# Designing a Minibinder Against an SDR Family Oxidoreductase

Our target is an SDR family oxidoreductase from *Corynebacterium hindlerae*, possibly one domain of it, and our binder is a minibinder of 74 residues. SDR enzymes typically use a nicotinamide cofactor.

Target: MLRGESSFGISHSGSSKGVTVNALRPGPTDTPGNHAVNPDPAVREQIAARIPMGRYGQPEDVANVVSFLASAAARWVTGQVLSVSGGL

Starting binder: PLDEELVIPRPDREPIEDPPEEAREHLRDFLRYVRAKLRREGRDDRIDLIELVPIAAEGGVFIYRVRIRPRPPR

Folding the sequences together gives this model.
Amino acid sequence: MLRGESSFGISHSGSSKGVTVNALRPGPTDTPGNHAVNPDPAVREQIAARIPMGRYGQPEDVANVVSFLASAAARWVTGQVLSVSGGL
Amino acid sequence: PLDEELVIPRPDREPIEDPPEEAREHLRDFLRYVRAKLRREGRDDRIDLIELVPIAAEGGVFIYRVRIRPRPPR
């Protein structure tokens, strides 16, 4: 079962084996939440032009990194700060 | 140098108690996509918890703590 906590809780870190904790800094991403704040597509295109990889992020770009952090391959990755931003 | 001009919070920083609405909406969107991806890949039963909480929201920059607890074998 996949669980997510709402953004409003204070999480107390448990001492469970295999737990990792990292920080994630997403860049501009094509999500409904972003479109509510940046509703004009021309403005979003201008933002995309400033991103070194030349495009807005997709939700899958961020989800892929979270999925990697949740995998066995990431079991030694903890205490890190990761920007997922196309270079911004 | 970077540490004088850009301070990126460490992941052990306390969550923001009243994050901006944009941060809350982005969190819901990201969790929705993460759940869909893990289900599509058949991995949702190998993870006990994925927790994303905002820990910084300054100058239009949102940073989330990502805490992962793997599920023990059944």
């Amino acid at each position: 079962m996949l669980r997510g906590e709402s953004s409003f809780g204070i999480s107390h870190s448990g001492s469970s084996k295999g737990v990792t904790v990292n920080a994630l800094r997403p860049g501009p991403t094509d999500t409904p939440g972003n479109h509510a704040v940046n509703p004009d597509p021309a403005v979003r295109e201008q933002i995309a032009a400033r991103i070194p990889m030349g495009r807005y992020g997709q939700p899958e770009d961020v989800a892929n990194v979270v999925s990697f952090l949740a995998s066995a391959a990431a079991r030694w990755v903890t205490g890190q700060v990761l920007s997922v931003s196309g270079g911004l | 140098p970077l540490d004088e001009e850009l301070v990126i919070p460490r992941p052990d920083r306390e969550p923001i108690e009243d994050p901006p609405e944009e941060a809350r909406e982005h969190l819901r969107d990201f969790l929705r996509y993460v759940r869909a991806k893990l289900r599509r890949e058949g991995r949702d039963d190998r993870i006990d918890l994925i927790e994303l909480v905002p820990i910084a929201a300054e100058g239009g920059v949102f940073i989330y703590r990502v805490r992962i607890r793997p599920r023990p074998p059944r």

Structures and outcomes here are all computed by a prediction model; nothing has been measured in the lab.

The site combines target strands, chiefly I10 to H12 and T20 to P26, with helices that include P59 to A70. The starting binder lays its second helix, with F30, V34 and K37, over the target's P26, V62, A63 and N64. Its second strand, Y64 to I68, pairs backbone to backbone with the target's L24, N22 and T20. We compare each mutant with the parent, meaning the best design so far.

## R35Q with I55R

The outcome of R35Q with I55R is a large predicted loss of binding to the target. In the parent, R35 sits on the binder's second helix against the target's L2, and I55, on the first strand, only grazes the target's A23. Neither new side chain keeps a steady contact. The pose shifts, and binder P11 leaves the target's V21, N22 and A23, while L38 gains S67. Putting a charge in place of greasy I55 may hurt, but the pair can't be separated. The parent stays as it was.

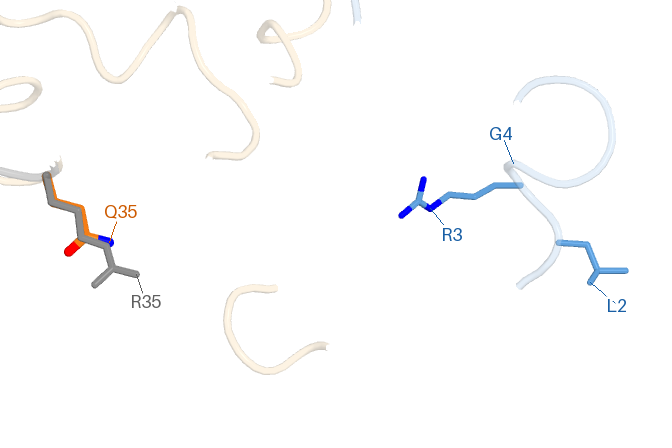
Close-up of R35Q, with the old side chain gray, the new one orange and target residues L2, R3 and G4 blue. Throughout, dashed lines are the polar contacts of just the one model drawn; the text goes by what most predictions agree on, which may be fewer bonds.

## R35G with Y64H

Engineered into the parent, R35G with Y64H is predicted to loosen binding to the target. G35 has no side chain to reach the target's L2, so that helix contact goes. On the second strand, H64 does what Y64 did: its backbone still bonds with that of the target's L24, and its ring still rests on P26. The visible loss is therefore at 35, which probably matters here, though Y64H isn't tested alone. Neither mutation is kept.

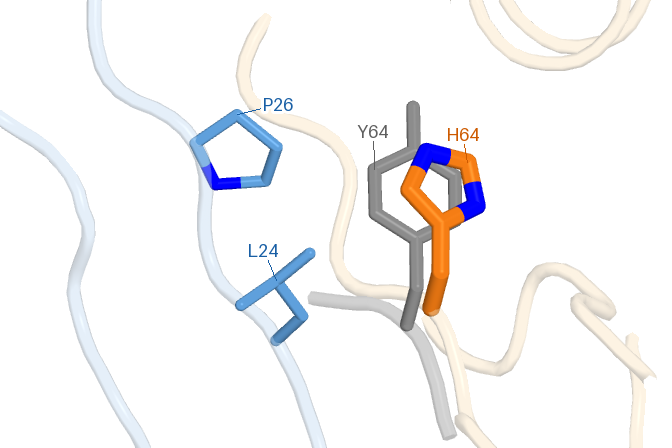
Close-up of Y64H, with target residues L24 and P26.

## P15V with V66D

Next come P15V and V66D together: a large predicted regression from the parent. P15 is in a loop with no steady target contact. Binder V66 is in the second strand, its backbone bonded to that of the target's N22 and its side chain against L24 and L69. The model finds no pose for this mutant that it trusts, so there are no new contacts to read. A negative charge is likely a poor fit beside those two leucines. The parent is unchanged.

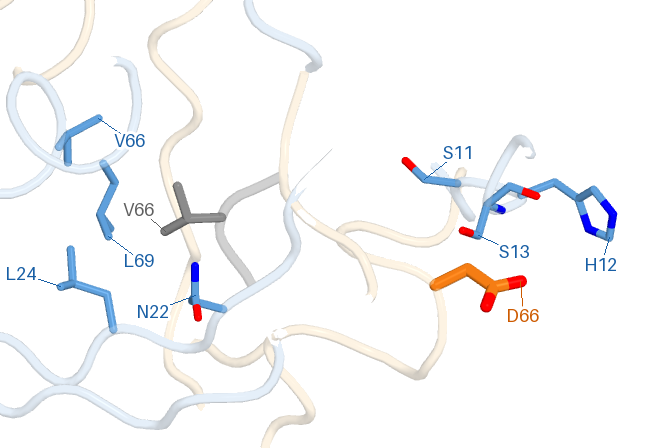
Close-up of V66D, laid onto the earlier design's pose, with target residues S11, H12, S13, N22, L24, V66 and L69.

## P15F with L38D

The outcome of P15F with L38D is a large predicted loss of binding to the target. P15 again starts with no steady contact, while L38, on the second helix, lies against the target's L2. Once more the model can't place the mutant reliably. Swapping a greasy leucine for a charged aspartate beside another leucine is the likelier problem, but P15F comes along with it. We return to the same parent.

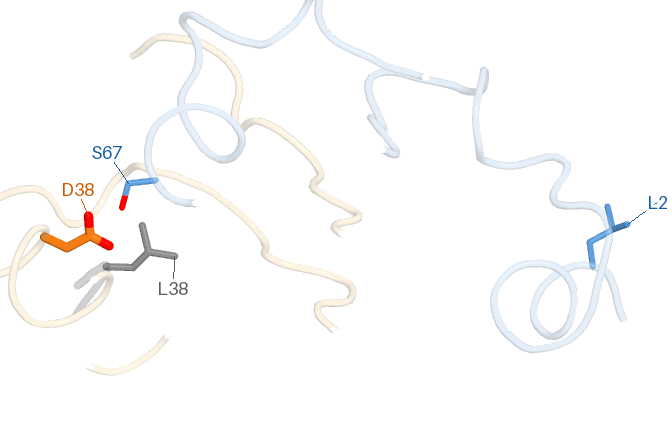
Close-up of L38D, with target residues L2 and S67.

## F30A with Y64F

Engineered into the parent, F30A with Y64F is predicted to leave binding about the same. On the helix, F30 covers the target's P26 and V62; A30 is too short and only grazes A63. On the strand, F64 keeps the backbone bond to L24 and the contact with P26, and adds the side chains of L24 and V62. Binder H26 also picks up P26, while E25 leaves G33. The greasier ring at 64 may make up for the one lost at 30. Neither mutation is carried forward.

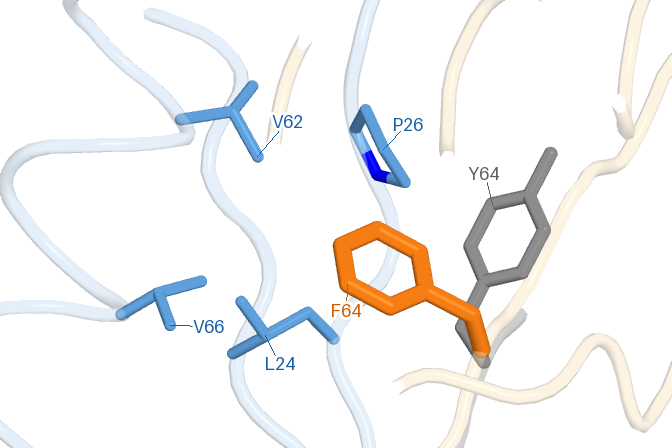
Close-up of Y64F, with target residues L24, P26, V62 and V66.

## E17H with F30W

Now E17H with F30W, binder against the target: predicted to be about level with the parent. Position 17, in a loop, has no steady target contact before or after. W30 holds on to the target's P26 and V62 and reaches P59 as well. The pose shifts a little, with binder E25 trading G33 for P32. One large aromatic replaces another, which may be why so little changes. The parent stays.

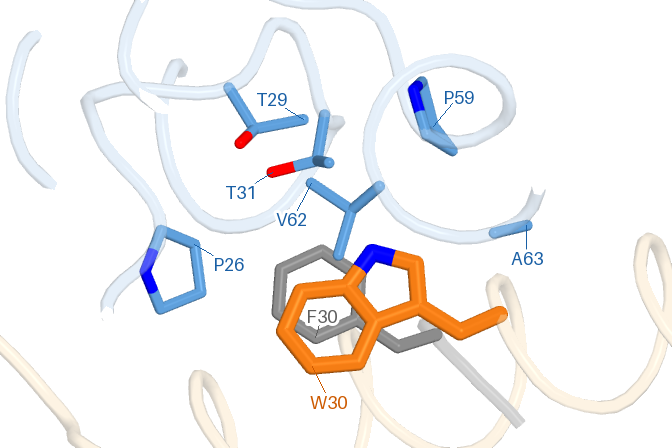
Close-up of F30W, with target residues P26, T29, T31, P59, V62 and A63.

## R35A with E51Y

The outcome of R35A with E51Y is a predicted loss of binding to the target. A35 gives up the helix's contact with the target's L2. On the first strand, E51 only brushes R3, whereas Y51 settles against E5, S6 and S7. So this mutant gains a patch of contact and still ranks lower. Alanine is probably too short to replace arginine at L2, though the tyrosine may carry a cost we can't see. Both mutations are dropped.

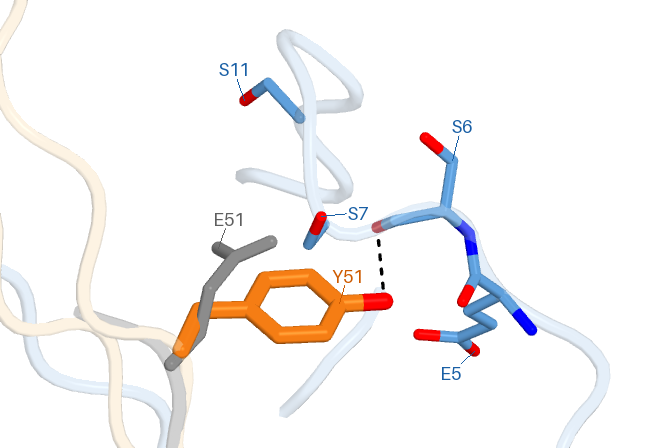
Close-up of E51Y, with target residues E5, S6, S7 and S11.

## L38G with I63Q

Engineered into the parent, L38G with I63Q is predicted to loosen binding to the target by a large margin. Q63, on the second strand, still rests on the target's R25 as I63 did. G38 has nothing to offer L2. The pose shifts: binder L27 finds F8, L31 finds I10, and R40 forms a salt bridge with E60, while R43 loses its bond to the backbone of S67, I47 leaves A70 and V61 leaves R25. The missing leucine side chain is a likely contributor. The parent holds.

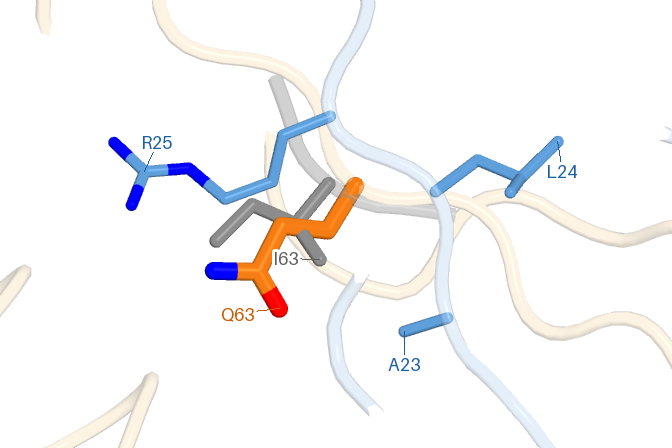
Close-up of I63Q, with target residues A23, L24 and R25.

## I47V with I68V

I47V and I68V go in together: a predicted improvement on the parent. V47, in a loop, loses the target's A70. V68, on the second strand, keeps everything I68 had: the backbone bond to T20 and the contacts with L69 and A70. The pose shifts so that binder L27 meets F8 and G9 and L31 meets I10, at the price of E25 on G33 and R43's hydrogen bonds to S67. The slimmer valines may allow this new fit, but we can't say which one matters. Both are carried forward, and this mutant is the new parent.

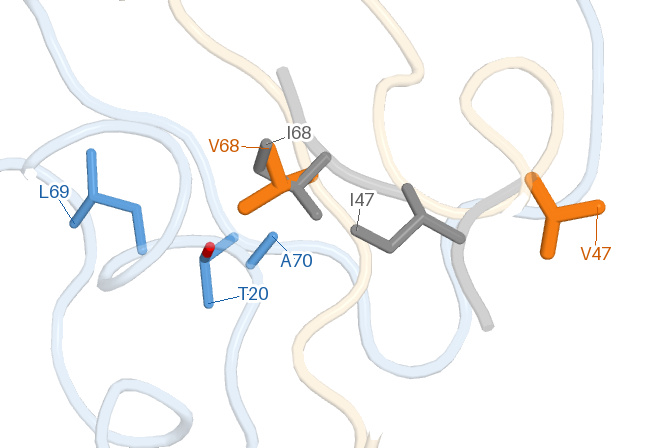
Close-up of I68V and I47V, with target residues T20, L69 and A70.

## L31A with R71H

The outcome of L31A with R71H is a predicted loss of binding to the target. In the new parent, L31 sits on the helix against the target's I10, and A31 can't hold that contact. In the tail, R71 pairs backbone to backbone with A70; H71 merely skims A70, S71 and A72. Binder P19, R24 and L27 all leave F8, while R43 regains a bond to S67 and R67 meets V21. Alanine is probably too small to fill leucine's place at I10, though the tail changes too. The parent keeps L31 and R71.

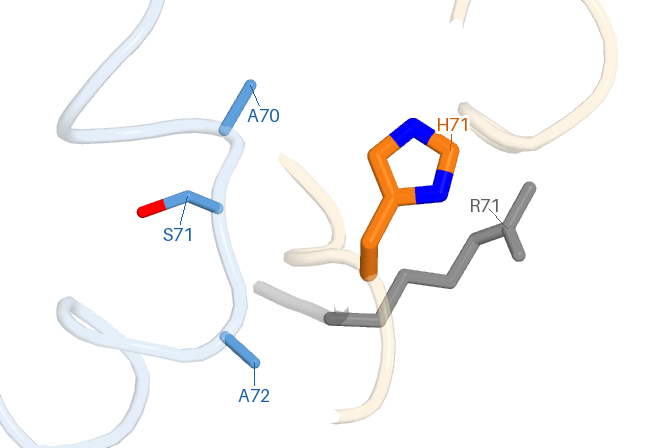
Close-up of R71H, with target residues A70, S71 and A72.

## L31Q with E51L

Engineered into the parent, L31Q with E51L is predicted to loosen binding to the target by a large margin. Q31 loses the target's I10, just as A31 did. On the first strand, E51 now sits against S11, and L51 gives that up for a faint touch on V66. The same three binder residues, P19, R24 and L27, leave F8; R43, R67 and P70 gain S67, V21 and G18. Polar glutamine likely suits greasy I10 poorly, but E51L may share the blame. Neither is kept.

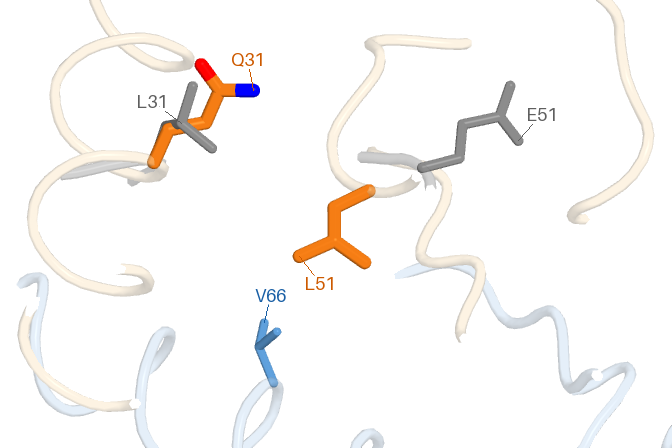
Close-up of E51L and L31Q, with the old binder laid onto the new pose and target residue V66.

## E51L with Y64H

E51L returns, this time with Y64H: a large predicted regression from the parent. The parent has E51 against the target's S11, and Y64 bonded through its backbone to L24 and resting on P26. The model offers no trustworthy pose for the mutant, so the contacts can't tell us what fails. Leucine can't match the polar serine as glutamate can, which may be part of it. The parent is unchanged.

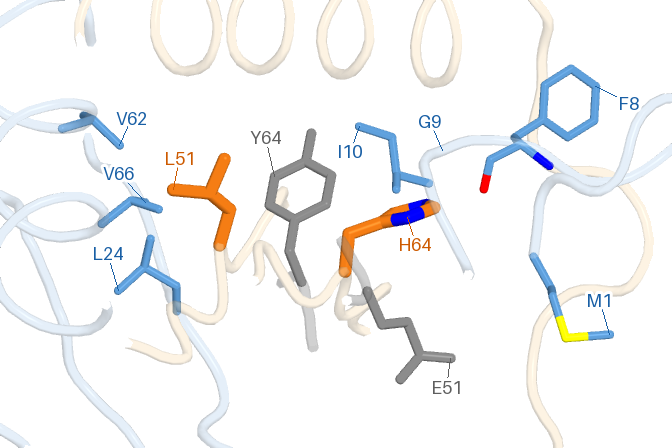
Close-up of E51L and Y64H, laid onto the earlier design's pose, with target residues M1, F8, G9, I10, L24, V62 and V66.

## H26Q with Y33A

The outcome of H26Q with Y33A is a predicted gain in binding to the target. Both positions are on the second helix. H26 rests on the target's P26, while Q26 only grazes T29. Y33 rests on P59, and the much smaller A33 still does. Around them, binder F30 gains P59, E51 gains a hydrogen bond to S11 and V66 gains N22; D29 loses its bond to the backbone of G33, and R43 leaves A70's side chain. Trimming the tyrosine may make room for F30 at P59. Both mutations join I47V and I68V in the new parent.

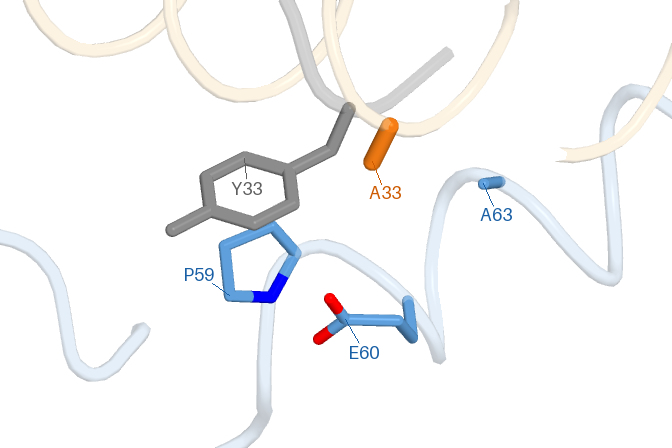
Close-up of Y33A, with target residues P59, E60 and A63.

## L49D with I63V

Engineered into the parent, L49D with I63V is predicted to leave binding about the same. L49, in a loop, touches the target's I10, and D49 doesn't. V63 stays on R25, as I63 did. The pose shifts: binder P19 and R24 leave F8 and L31 leaves I10, while R43 bonds to S67 and R46 to the backbone of A70. The new polar contacts may offset the greasy ones lost. The parent remains.

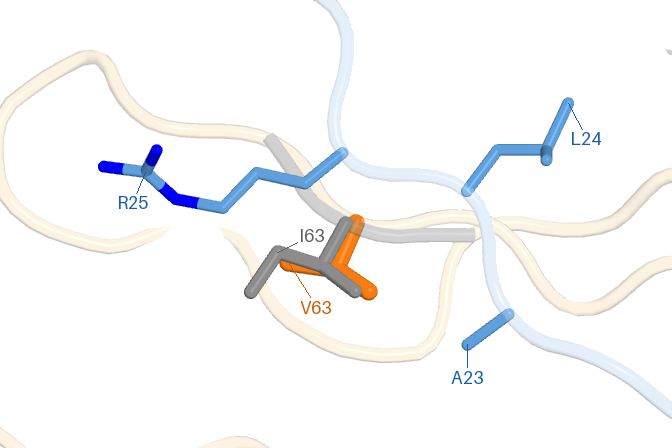
Close-up of I63V, with target residues A23, L24 and R25.

## R10H with R46H

Then R10H with R46H, binder against the target: a predicted regression from the parent. Both arginines are in loops and only graze the target, R10 at G79 and R46 at H12. Both histidines lose even that. Elsewhere binder V53 leaves G9 and V66 leaves N22. These are small changes, and the contacts don't really explain the drop. Both arginines stay.

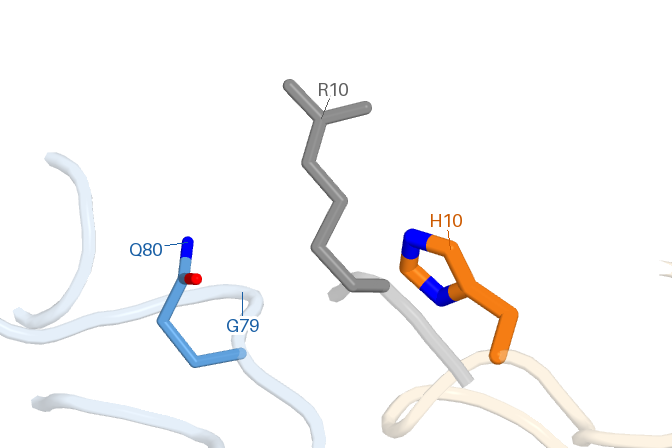
Close-up of R10H, with target residues G79 and Q80.

## P11F with R43I

The outcome of P11F with R43I is a predicted loss of binding to the target. P11, in a loop, touches the target's N22 and A23; F11 spreads over V21, N22, A23, G79, Q80 and V81. R43, in another loop, bonds to the backbone of A70, and I43 only skims S67 and A70. Binder E51 also loses S11, and V53 loses G9, while R69 gains V19. Isoleucine's side chain can't form a hydrogen bond, so the loss at 43 may outweigh the wider contact at 11. The parent keeps P11 and R43.

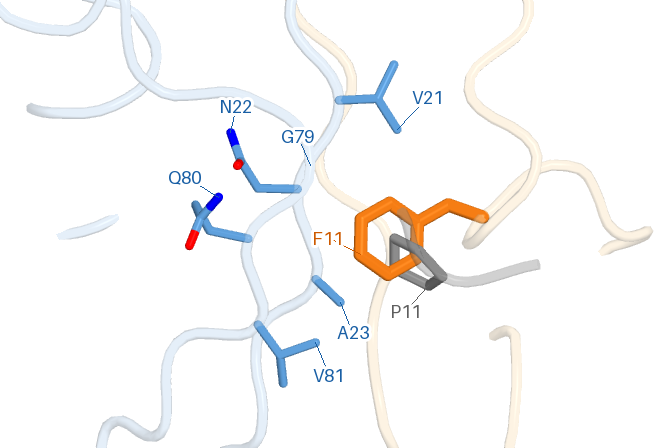
Close-up of P11F, with target residues V21, N22, A23, G79, Q80 and V81.

## R65Y with V66Q

Engineered into the parent, R65Y with V66Q is predicted to loosen binding to the target by a large margin. Y65 stays on the target's V21, as R65 did. Q66 keeps the backbone bond to N22, but its side chain leaves N22 and L24 for the target's own V66 and L69, and bonds to the backbone of that V66. The pose shifts, and binder P11 leaves A23 while P19 and R24 leave F8. A polar side chain probably fits this greasy spot less well than valine. Neither mutation is kept.

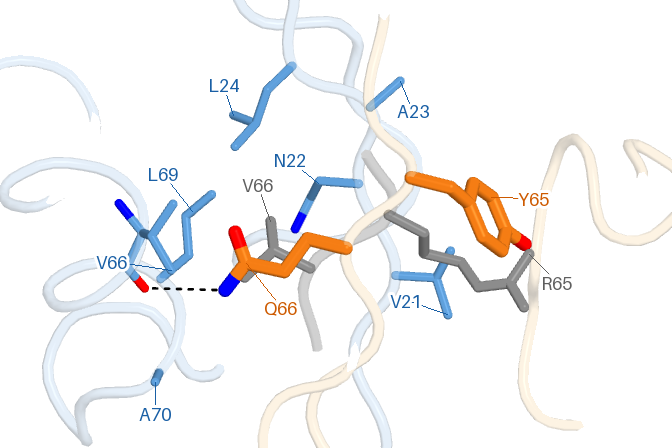
Close-up of V66Q and R65Y, with target residues V21, N22, A23, L24, V66, L69 and A70.

## L6Y with R67M

L6Y goes in with R67M: predicted to be about level with the parent. Position 6, on the first helix, has no steady target contact either way. On the second strand, R67 rests on the target's V21, and M67 does too while adding V19. Against that, binder V66 leaves N22 and R69 loses its bond to the backbone of S15. Methionine is long and greasy enough to cover these valines, so a charge may not be needed at 67. The parent stands.

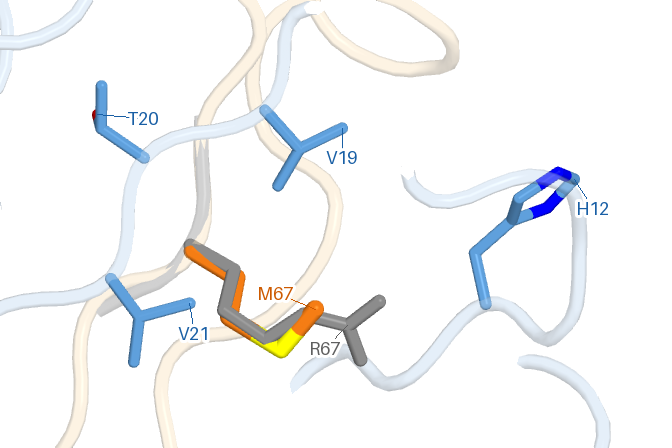
Close-up of R67M, with target residues H12, V19, T20 and V21.

## The best design

The best design is the last parent, the start plus I47V, I68V, H26Q and Y33A. It is predicted to bind far better than the start, in a pose the model holds with confidence.

Final binder: PLDEELVIPRPDREPIEDPPEEAREQLRDFLRAVRAKLRREGRDDRVDLIELVPIAAEGGVFIYRVRVRPRPPR

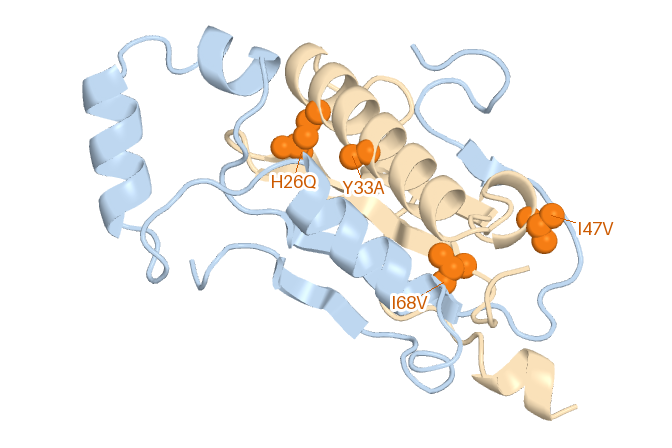
The whole final complex, with the target pale blue, the binder pale orange and the side chains that differ from the start shown as orange spheres.

## What this target wants from a binder

The predictions favor a binder strand that pairs with the target's T20 to L24, through the backbones of Y64, V66 and V68. Position 66 wants a small greasy side chain: aspartate and glutamine both come with large predicted losses, though each has a partner mutation. Valine serves well at 68. Positions 63 and 67 look more forgiving, since I63V and R67M each sit in pairs that hold level.

On the helix, position 31 favors leucine against the target's I10, and alanine and glutamine both fare worse. Leucine also looks best at 38, where aspartate and glycine go with large losses. Position 30 tolerates tryptophan, and alanine too when Y64F accompanies it. A small residue suits 33, beside P59, at least alongside H26Q. R35 is less certain: glutamine, glycine and alanine all sit in losing pairs, yet its contact with L2 is absent from the final pose.

Polar partners count as well. The predictions favor glutamate at 51, near S11, over leucine, and arginine at 43, where it can bond to the backbone of A70. What to avoid is charge or polarity against the target's leucines and I10, and trimming the helix's leucines. More contact isn't enough by itself either: E51Y and P11F both add some, and both sit in mutants predicted to bind less well. Because every mutant here changes two positions, each of these lessons deserves a test with single mutations.